The target is the carrier domain of the polyketide synthase GfsA from Streptomyces halstedii: PDPVETVRQLTAHVLGLTAAADVEMTRSFKDLGFDSLMSVELRDRLCAATGLSLATTLLYDHPSPAETAEFVRARL

The starting binder is a nanobody: QVQLQESGGGLVQPGGSLRLSCAASGFTSDNYIESWVRQAPGEGREWVSSIISFLGITYYADSVKGRFTIARDNVKNTLYLLMDSLKSDDTAVYYCARYDYGGYGGVDSWGQGTQVTVSS

Structure prediction before any mutation:
Amino acid sequence: PDPVETVRQLTAHVLGLTAAADVEMTRSFKDLGFDSLMSVELRDRLCAATGLSLATTLLYDHPSPAETAEFVRARL
Amino acid sequence: QVQLQESGGGLVQPGGSLRLSCAASGFTSDNYIESWVRQAPGEGREWVSSIISFLGITYYADSVKGRFTIARDNVKNTLYLLMDSLKSDDTAVYYCARYDYGGYGGVDSWGQGTQVTVSS
């Protein structure tokens, strides 16, 4: 499975976007409009989808969808 | 609300196969994550596999890759775990779980569990 697409789809859902293609993967989560609750929600959904134990600081440590996706890929 | 019921567990010899089912009833959103999680006696819960609803994106724990297959029948609203090449280490209670995310607040749902026992 491709974690880039997983992160794109889940990010779009957390942002309330209709189309996942609208997620600008290289922009920071902060610039995309994430707050702390949204960051925890995305991390929780990624944990549920991948089975990984991901730190609560995931989106802070890897501040764009692209960076988060690459971190997840390295752990799969 | 969604209710989950597992079935299909049983006693099987090593090398055998089983298919677990998780029937869901109630309201279903388009964007949820379904999982199988297992718990052996005296141990913590171990994630087995997940599927992202309607996208078909699946993930597997290393311990089951190549042997287990997660699948979903959207018409029957039923999640499956097809288990092949079963080993004694697969003995556990298997639970289905659902992270139902309708907007920014998700709801976790769990079934009651079904026992899988692999012994000769």

The site is a mostly helical face of the target, with Thr6, Gln9 and His13 in one stretch and Glu41, Asp44, Arg45, Ala48, Ala49 and Thr50 in another, joined by the loop residues Pro1, Gly51 and Leu76. Numbering runs sequentially along each chain, not by an antibody scheme. Every structure and every effect on binding here comes from a computer model's judgment of the interface, not from measurement. Each mutant alters the nanobody and is compared with the parent, the best design so far.

What happens with Tyr104Arg, at a CDR3 position that has no consistent contact with the target? Predicted binding is essentially unchanged, and the parent stays. Arginine finds no lasting partner either, which probably explains why the swap matters so little.

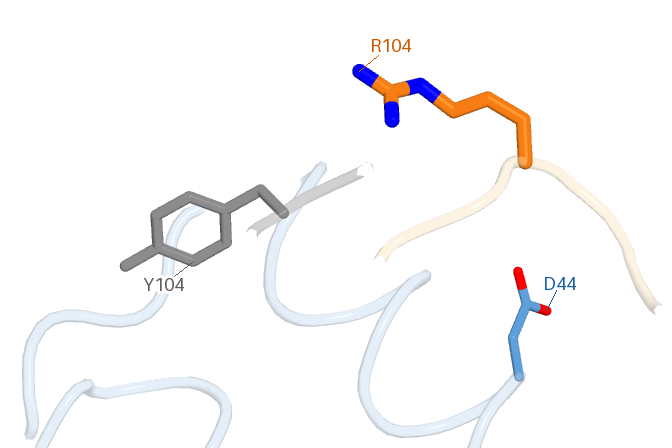
Tyr104Arg near target Asp44, with the parent overlaid on the new pose (old side chain gray, new one orange, target residues blue). These views use one predicted model apiece and draw its polar contacts as dashes; only those that persist from model to model count as bonds in the text.

In CDR2, Tyr59 lies against target Pro1, Thr6, Ala49, Thr50 and Leu76 and hydrogen-bonds to Thr6. What does Tyr59Arg do? It is predicted to diminish binding greatly and is dropped. The nanobody docks differently, with the arginine touching target Pro63 and forming a salt bridge to Glu67. A flexible, charged chain seems a poor substitute for the ring on its uncharged patch.

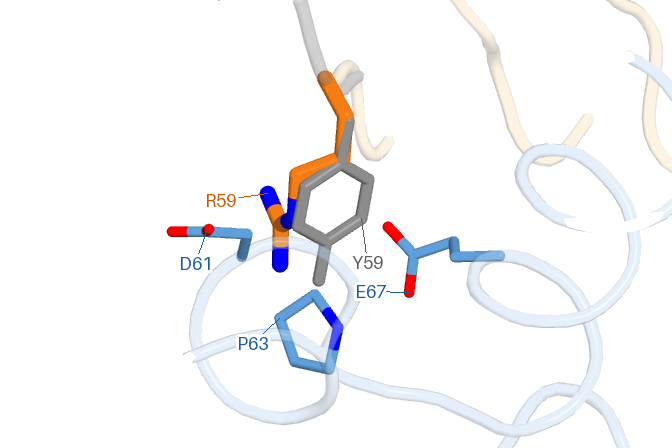
Tyr59Arg with target Asp61, Pro63 and Glu67, the parent overlaid on the new pose.

How about Ile52Leu, where the CDR2 isoleucine rests on target Thr6 and Ala49? The mutation is predicted to be harmless, but is not adopted. Leucine keeps both partners, so a similar hydrophobic side chain apparently serves as well. Binder Leu55 and Ile57 now reach target Glu5, without evident benefit.

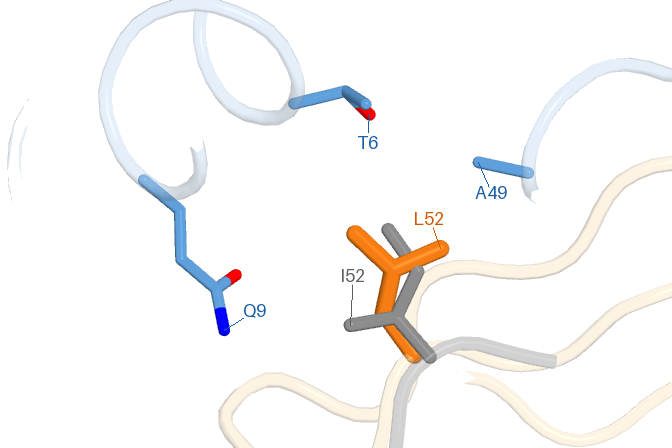
Ile52Leu with target Thr6, Gln9 and Ala49.

Tyr99 in CDR3 hydrogen-bonds to target Glu41 and presses against it, Asp44, Arg45 and Ala48. How does Tyr99Ile fare? Predicted affinity is far lower, so tyrosine stays. The mutant cannot be placed reliably on the target. Isoleucine presumably lacks the reach to span these residues, and it has no hydroxyl to offer.

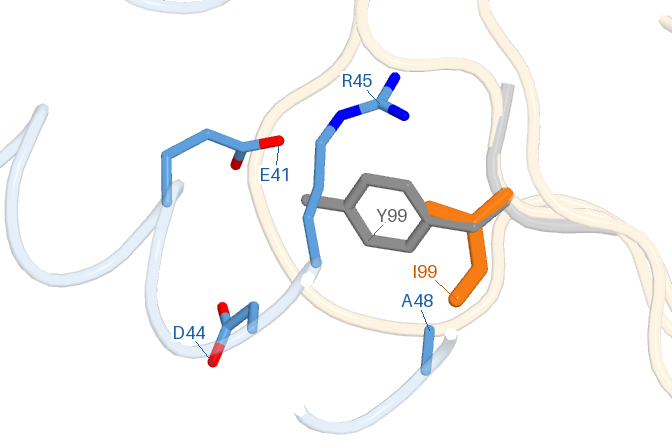
Tyr99Ile laid onto the parent's pose, with target Glu41, Asp44, Arg45 and Ala48.

Leu55 in CDR2 leans on target Gln9. What should we expect from Leu55Asp? It is predicted to destabilize the complex severely and is discarded. No dependable pose emerges. One plausible reading is that the contact relies on nonpolar surface, whereas a short carboxylate is costly to shield from water.

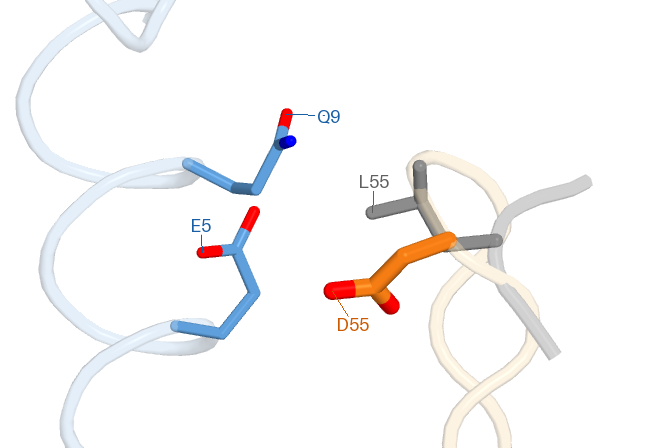
Leu55Asp laid onto the parent's pose, with target Glu5 and Gln9.

Back at the isoleucine that touches target Thr6 and Ala49, what comes of Ile52Arg? Predicted binding is sharply reduced, and the parent stands. The docking is too uncertain to read contacts from, but a long, charged side chain probably fits badly against these small, neutral residues.

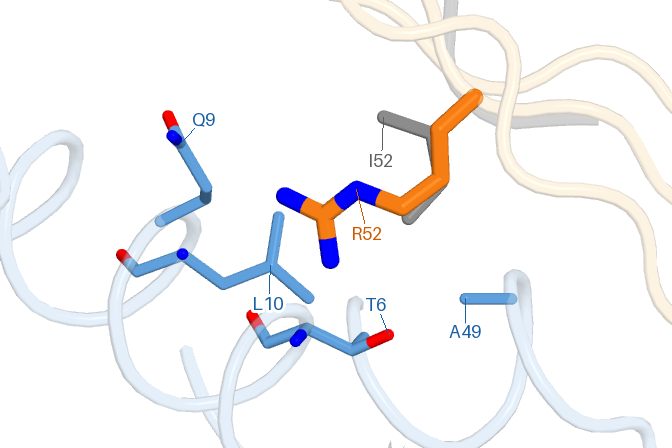
Ile52Arg laid onto the parent's pose, with target Thr6, Gln9, Leu10 and Ala49.

And Tyr59Val, replacing the ring that spans target Pro1, Thr6, Ala49, Thr50 and Leu76? This mutation is predicted to be very harmful and is left behind. The nanobody has no well-defined placement. Valine likely cannot reproduce tyrosine's combination of broad coverage and a hydrogen bond to target Thr6.

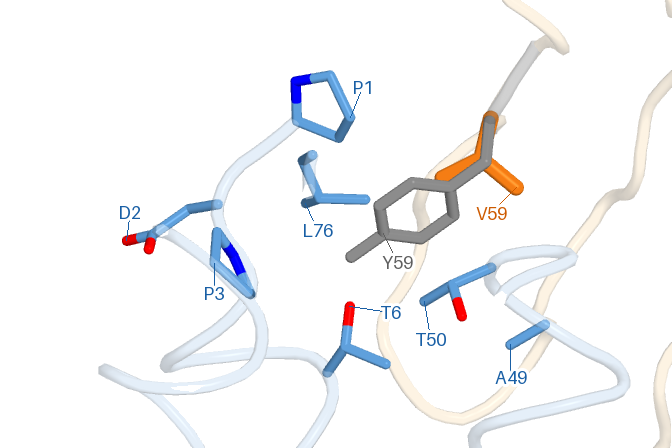
Tyr59Val laid onto the parent's pose, with target residues including Pro1, Thr6, Ala49, Thr50 and Leu76.

Tyr101 in CDR3 contacts target His13, Glu41 and Arg45, and its backbone hydrogen-bonds to His13. What does Tyr101Phe do? It is predicted to boost binding, and this mutant becomes the parent. Phenylalanine sits against target Leu10, His13 and Arg45. Elsewhere, binder Ser35 gains a hydrogen bond to the backbone of target Ala48, the backbone of binder Asp100 bonds to target Arg45, and binder Ile57 meets target Pro1. Losing the hydroxyl may let the ring settle toward the nonpolar leucine and draw its neighbors into a closer fit.

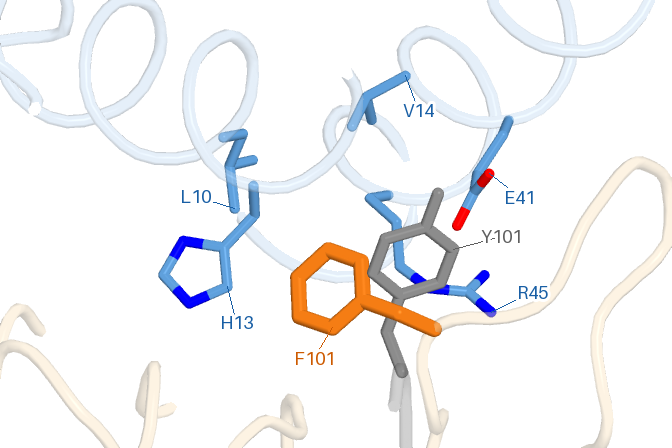
Tyr101Phe with target Leu10, His13, Val14, Glu41 and Arg45.

In this parent, Asn31 of CDR1 touches target His13 and hydrogen-bonds to it. Where does Asn31Thr leave us? Predicted affinity is about the same, and asparagine is retained. Threonine makes both interactions, suggesting that either small polar residue can do the job. The contact between binder Ile57 and target Pro1 disappears at no apparent cost.

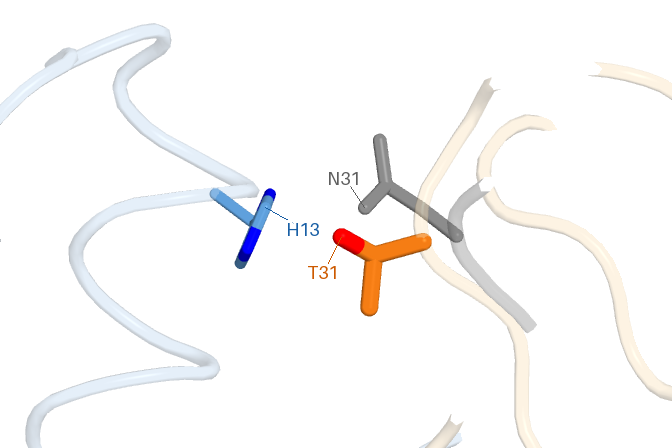
Asn31Thr with target His13.

Tyr104 now rests against target Leu37. What follows from Tyr104Asp? Predicted binding is practically unchanged, so we keep the parent. Aspartate makes no persistent contact. Since this position tolerates either charge, it probably lies outside the working core of the interface.

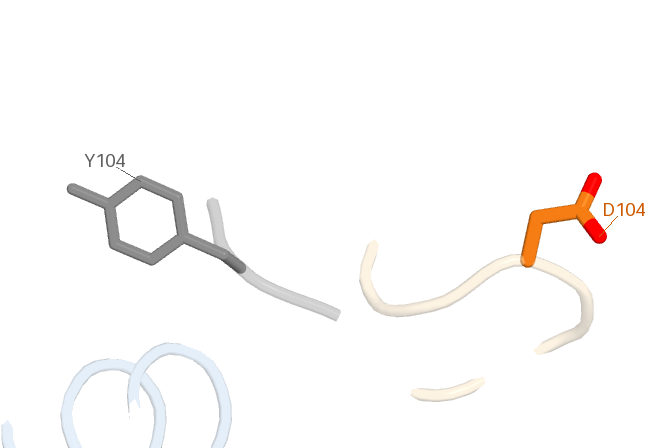
Tyr104Asp, the parent overlaid on the new pose, with no target residue close enough to draw.

Ser50 in CDR2 hydrogen-bonds to the backbone of target Ala48 and sits against Ala49. What about Ser50Asn? Predicted affinity is much lower, and serine stays. The mutant yields no trustworthy pose. Asparagine can also donate a hydrogen bond, so the likely problem is its extra size so close to the target's main chain.

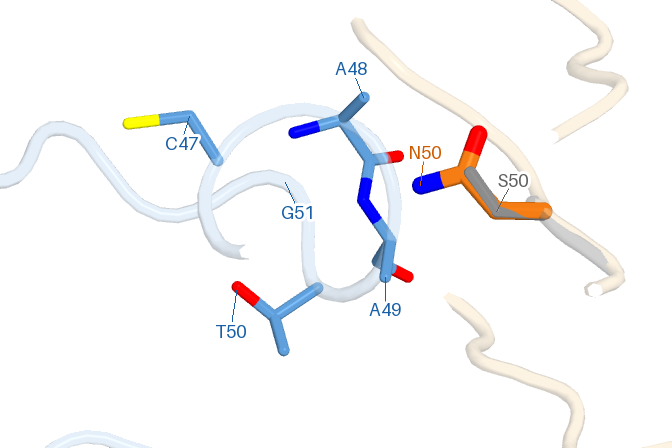
Ser50Asn laid onto the parent's pose, with target Cys47 through Gly51.

How does Tyr99Glu turn out, given that the parent's ring lies on target Arg45 and Ala48? It is predicted to diminish binding steeply and is not kept. Glutamate touches target Arg45 and forms a salt bridge with it, but also comes close to the negative Asp44. Binder Ser35 loses its bond to target Ala48, and binder Ile57 leaves target Pro1. Repulsion and the missing ring probably outweigh the new ion pair, and the isoleucine mutant also points to a need for that ring.

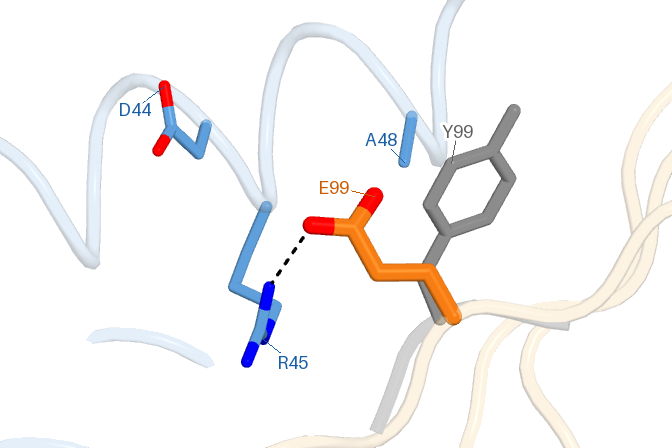
Tyr99Glu with target Asp44, Arg45 and Ala48.

What if the serine beside target Ala48 and Ala49 undergoes Ser50Tyr? The mutation is predicted to destabilize the complex greatly, and the parent is retained. No clear binding arrangement is found. As with asparagine, the simplest inference is that there is too little room for a larger side chain.

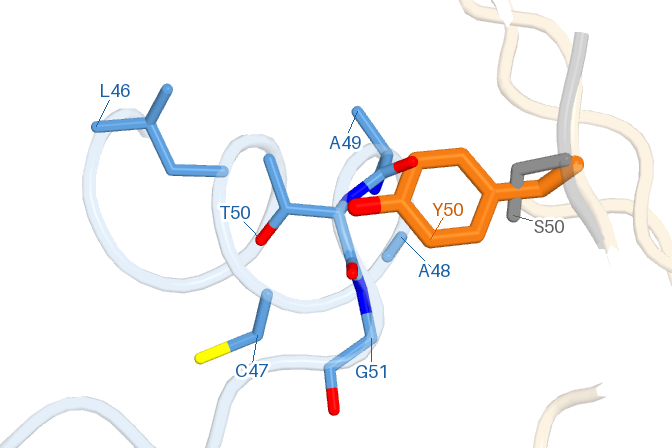
Ser50Tyr laid onto the parent's pose, with target Leu46 through Gly51.

Returning to the leucine on target Gln9, what do we get from Leu55Lys? Predicted binding is reduced, and the mutant is set aside. The nanobody takes another pose, in which lysine hydrogen-bonds to the backbone of target Thr26 and forms a salt bridge with Glu67. Together with the aspartate result, this suggests that neither charge suits the original contact.

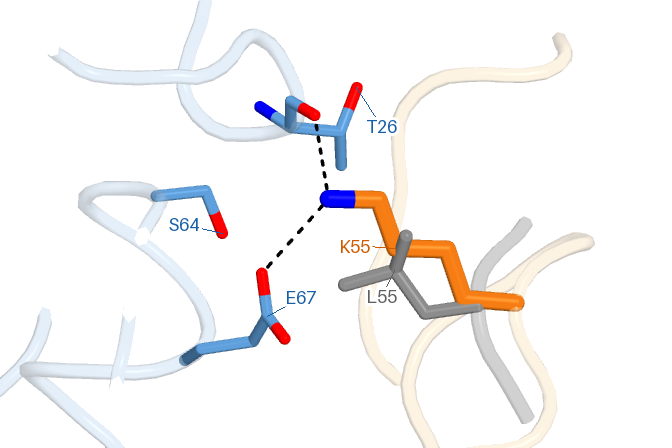
Leu55Lys with target Thr26, Ser64 and Glu67, the parent overlaid on the new pose.

And Leu55Ile, at that same contact with target Gln9? Predicted affinity is higher, so this mutant, which also carries Tyr101Phe, becomes the parent. Isoleucine still lies against target Gln9, while binder Ile57 lets go of target Pro1. The contacts do not explain the gain, though a more rigid, beta-branched hydrophobic residue might suit the loop.

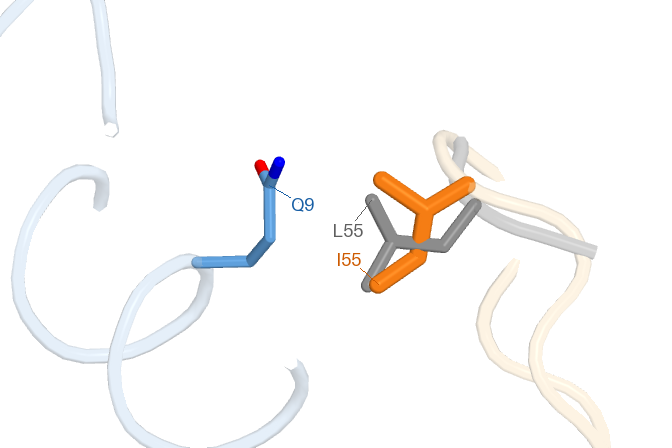
Leu55Ile with target Gln9.

Next door in CDR2, Phe54 rests on target His13. What is the effect of Phe54Tyr? It is predicted to be harmful, and phenylalanine stays. Tyrosine only grazes target Gln9, Leu10 and His13. Binder Asn31 also loses its hydrogen bond to target His13, and binder Ile52 its contact with target Thr6. Accommodating the hydroxyl may nudge these loops away from the helix.

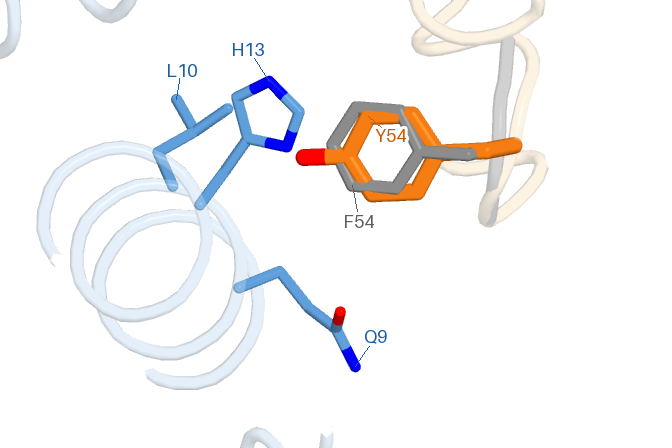
Phe54Tyr with target Gln9, Leu10 and His13.

Tyr59 still covers target Pro1, Thr6, Ala49, Thr50 and Leu76, with its hydrogen bond to Thr6. What happens with Tyr59Phe? Predicted binding is greatly reduced, and the parent stands. Although the ring survives, the mutant has no reliable pose. This suggests that the hydroxyl matters here, probably through its bond to target Thr6.

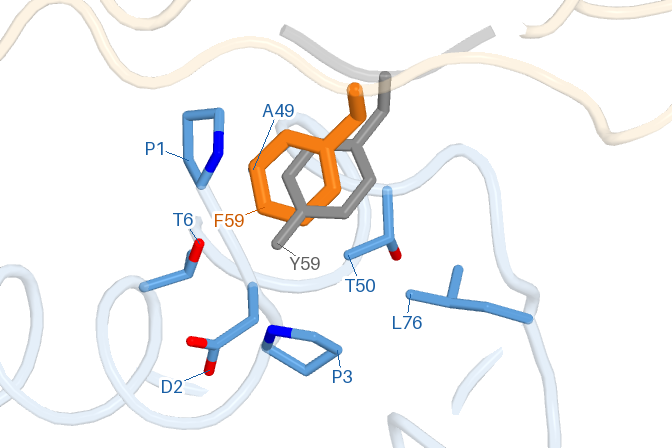
Tyr59Phe laid onto the parent's pose, with target residues including Pro1, Thr6, Ala49, Thr50 and Leu76.

The best design overall combines Tyr101Phe and Leu55Ile. Its interface is modelled with confidence, and its predicted binding is greatly improved over the start. Its sequence is: QVQLQESGGGLVQPGGSLRLSCAASGFTSDNYIESWVRQAPGEGREWVSSIISFIGITYYADSVKGRFTIARDNVKNTLYLLMDSLKSDDTAVYYCARYDFGGYGGVDSWGQGTQVTVSS

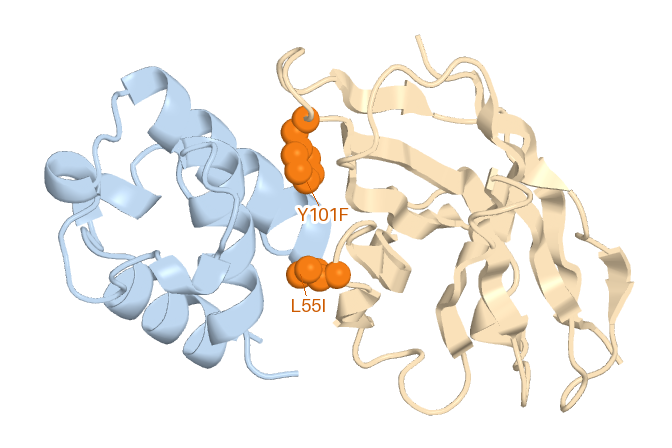
The whole final complex, with the target pale blue, the binder pale orange, and the side chains from Leu55Ile and Tyr101Phe as orange spheres.

So what does this target want from a binder? The predictions favor a close fit around target Ala48 and Ala49, with tyrosines at binder positions 59 and 99. Tyr59 supplies both a ring and a hydrogen bond at target Thr6, while Tyr99 covers target Arg45 and Ala48 and, in the final complex, bonds to Glu41. Binder position 50 favors a small hydrogen-bonding serine, and position 52 an aliphatic isoleucine or leucine. Binder Ile33, Ser35 and Trp47 also contact this region, but their preferences are untested.

Nonpolar side chains are favored at three more binder positions: isoleucine at 55 against target Gln9, phenylalanine at 54 against target His13, and phenylalanine at 101, which ends up against target Arg45. Binder position 31 accepts asparagine or threonine, and 104 tolerates either charge.

The predictions argue against bulk at binder position 50 and against the charges tried at 52, 55, 59 and 99, even where a salt bridge forms. They also warn against treating tyrosine and phenylalanine as interchangeable, since the hydroxyl is favored at 59 and disfavored at 54 and 101.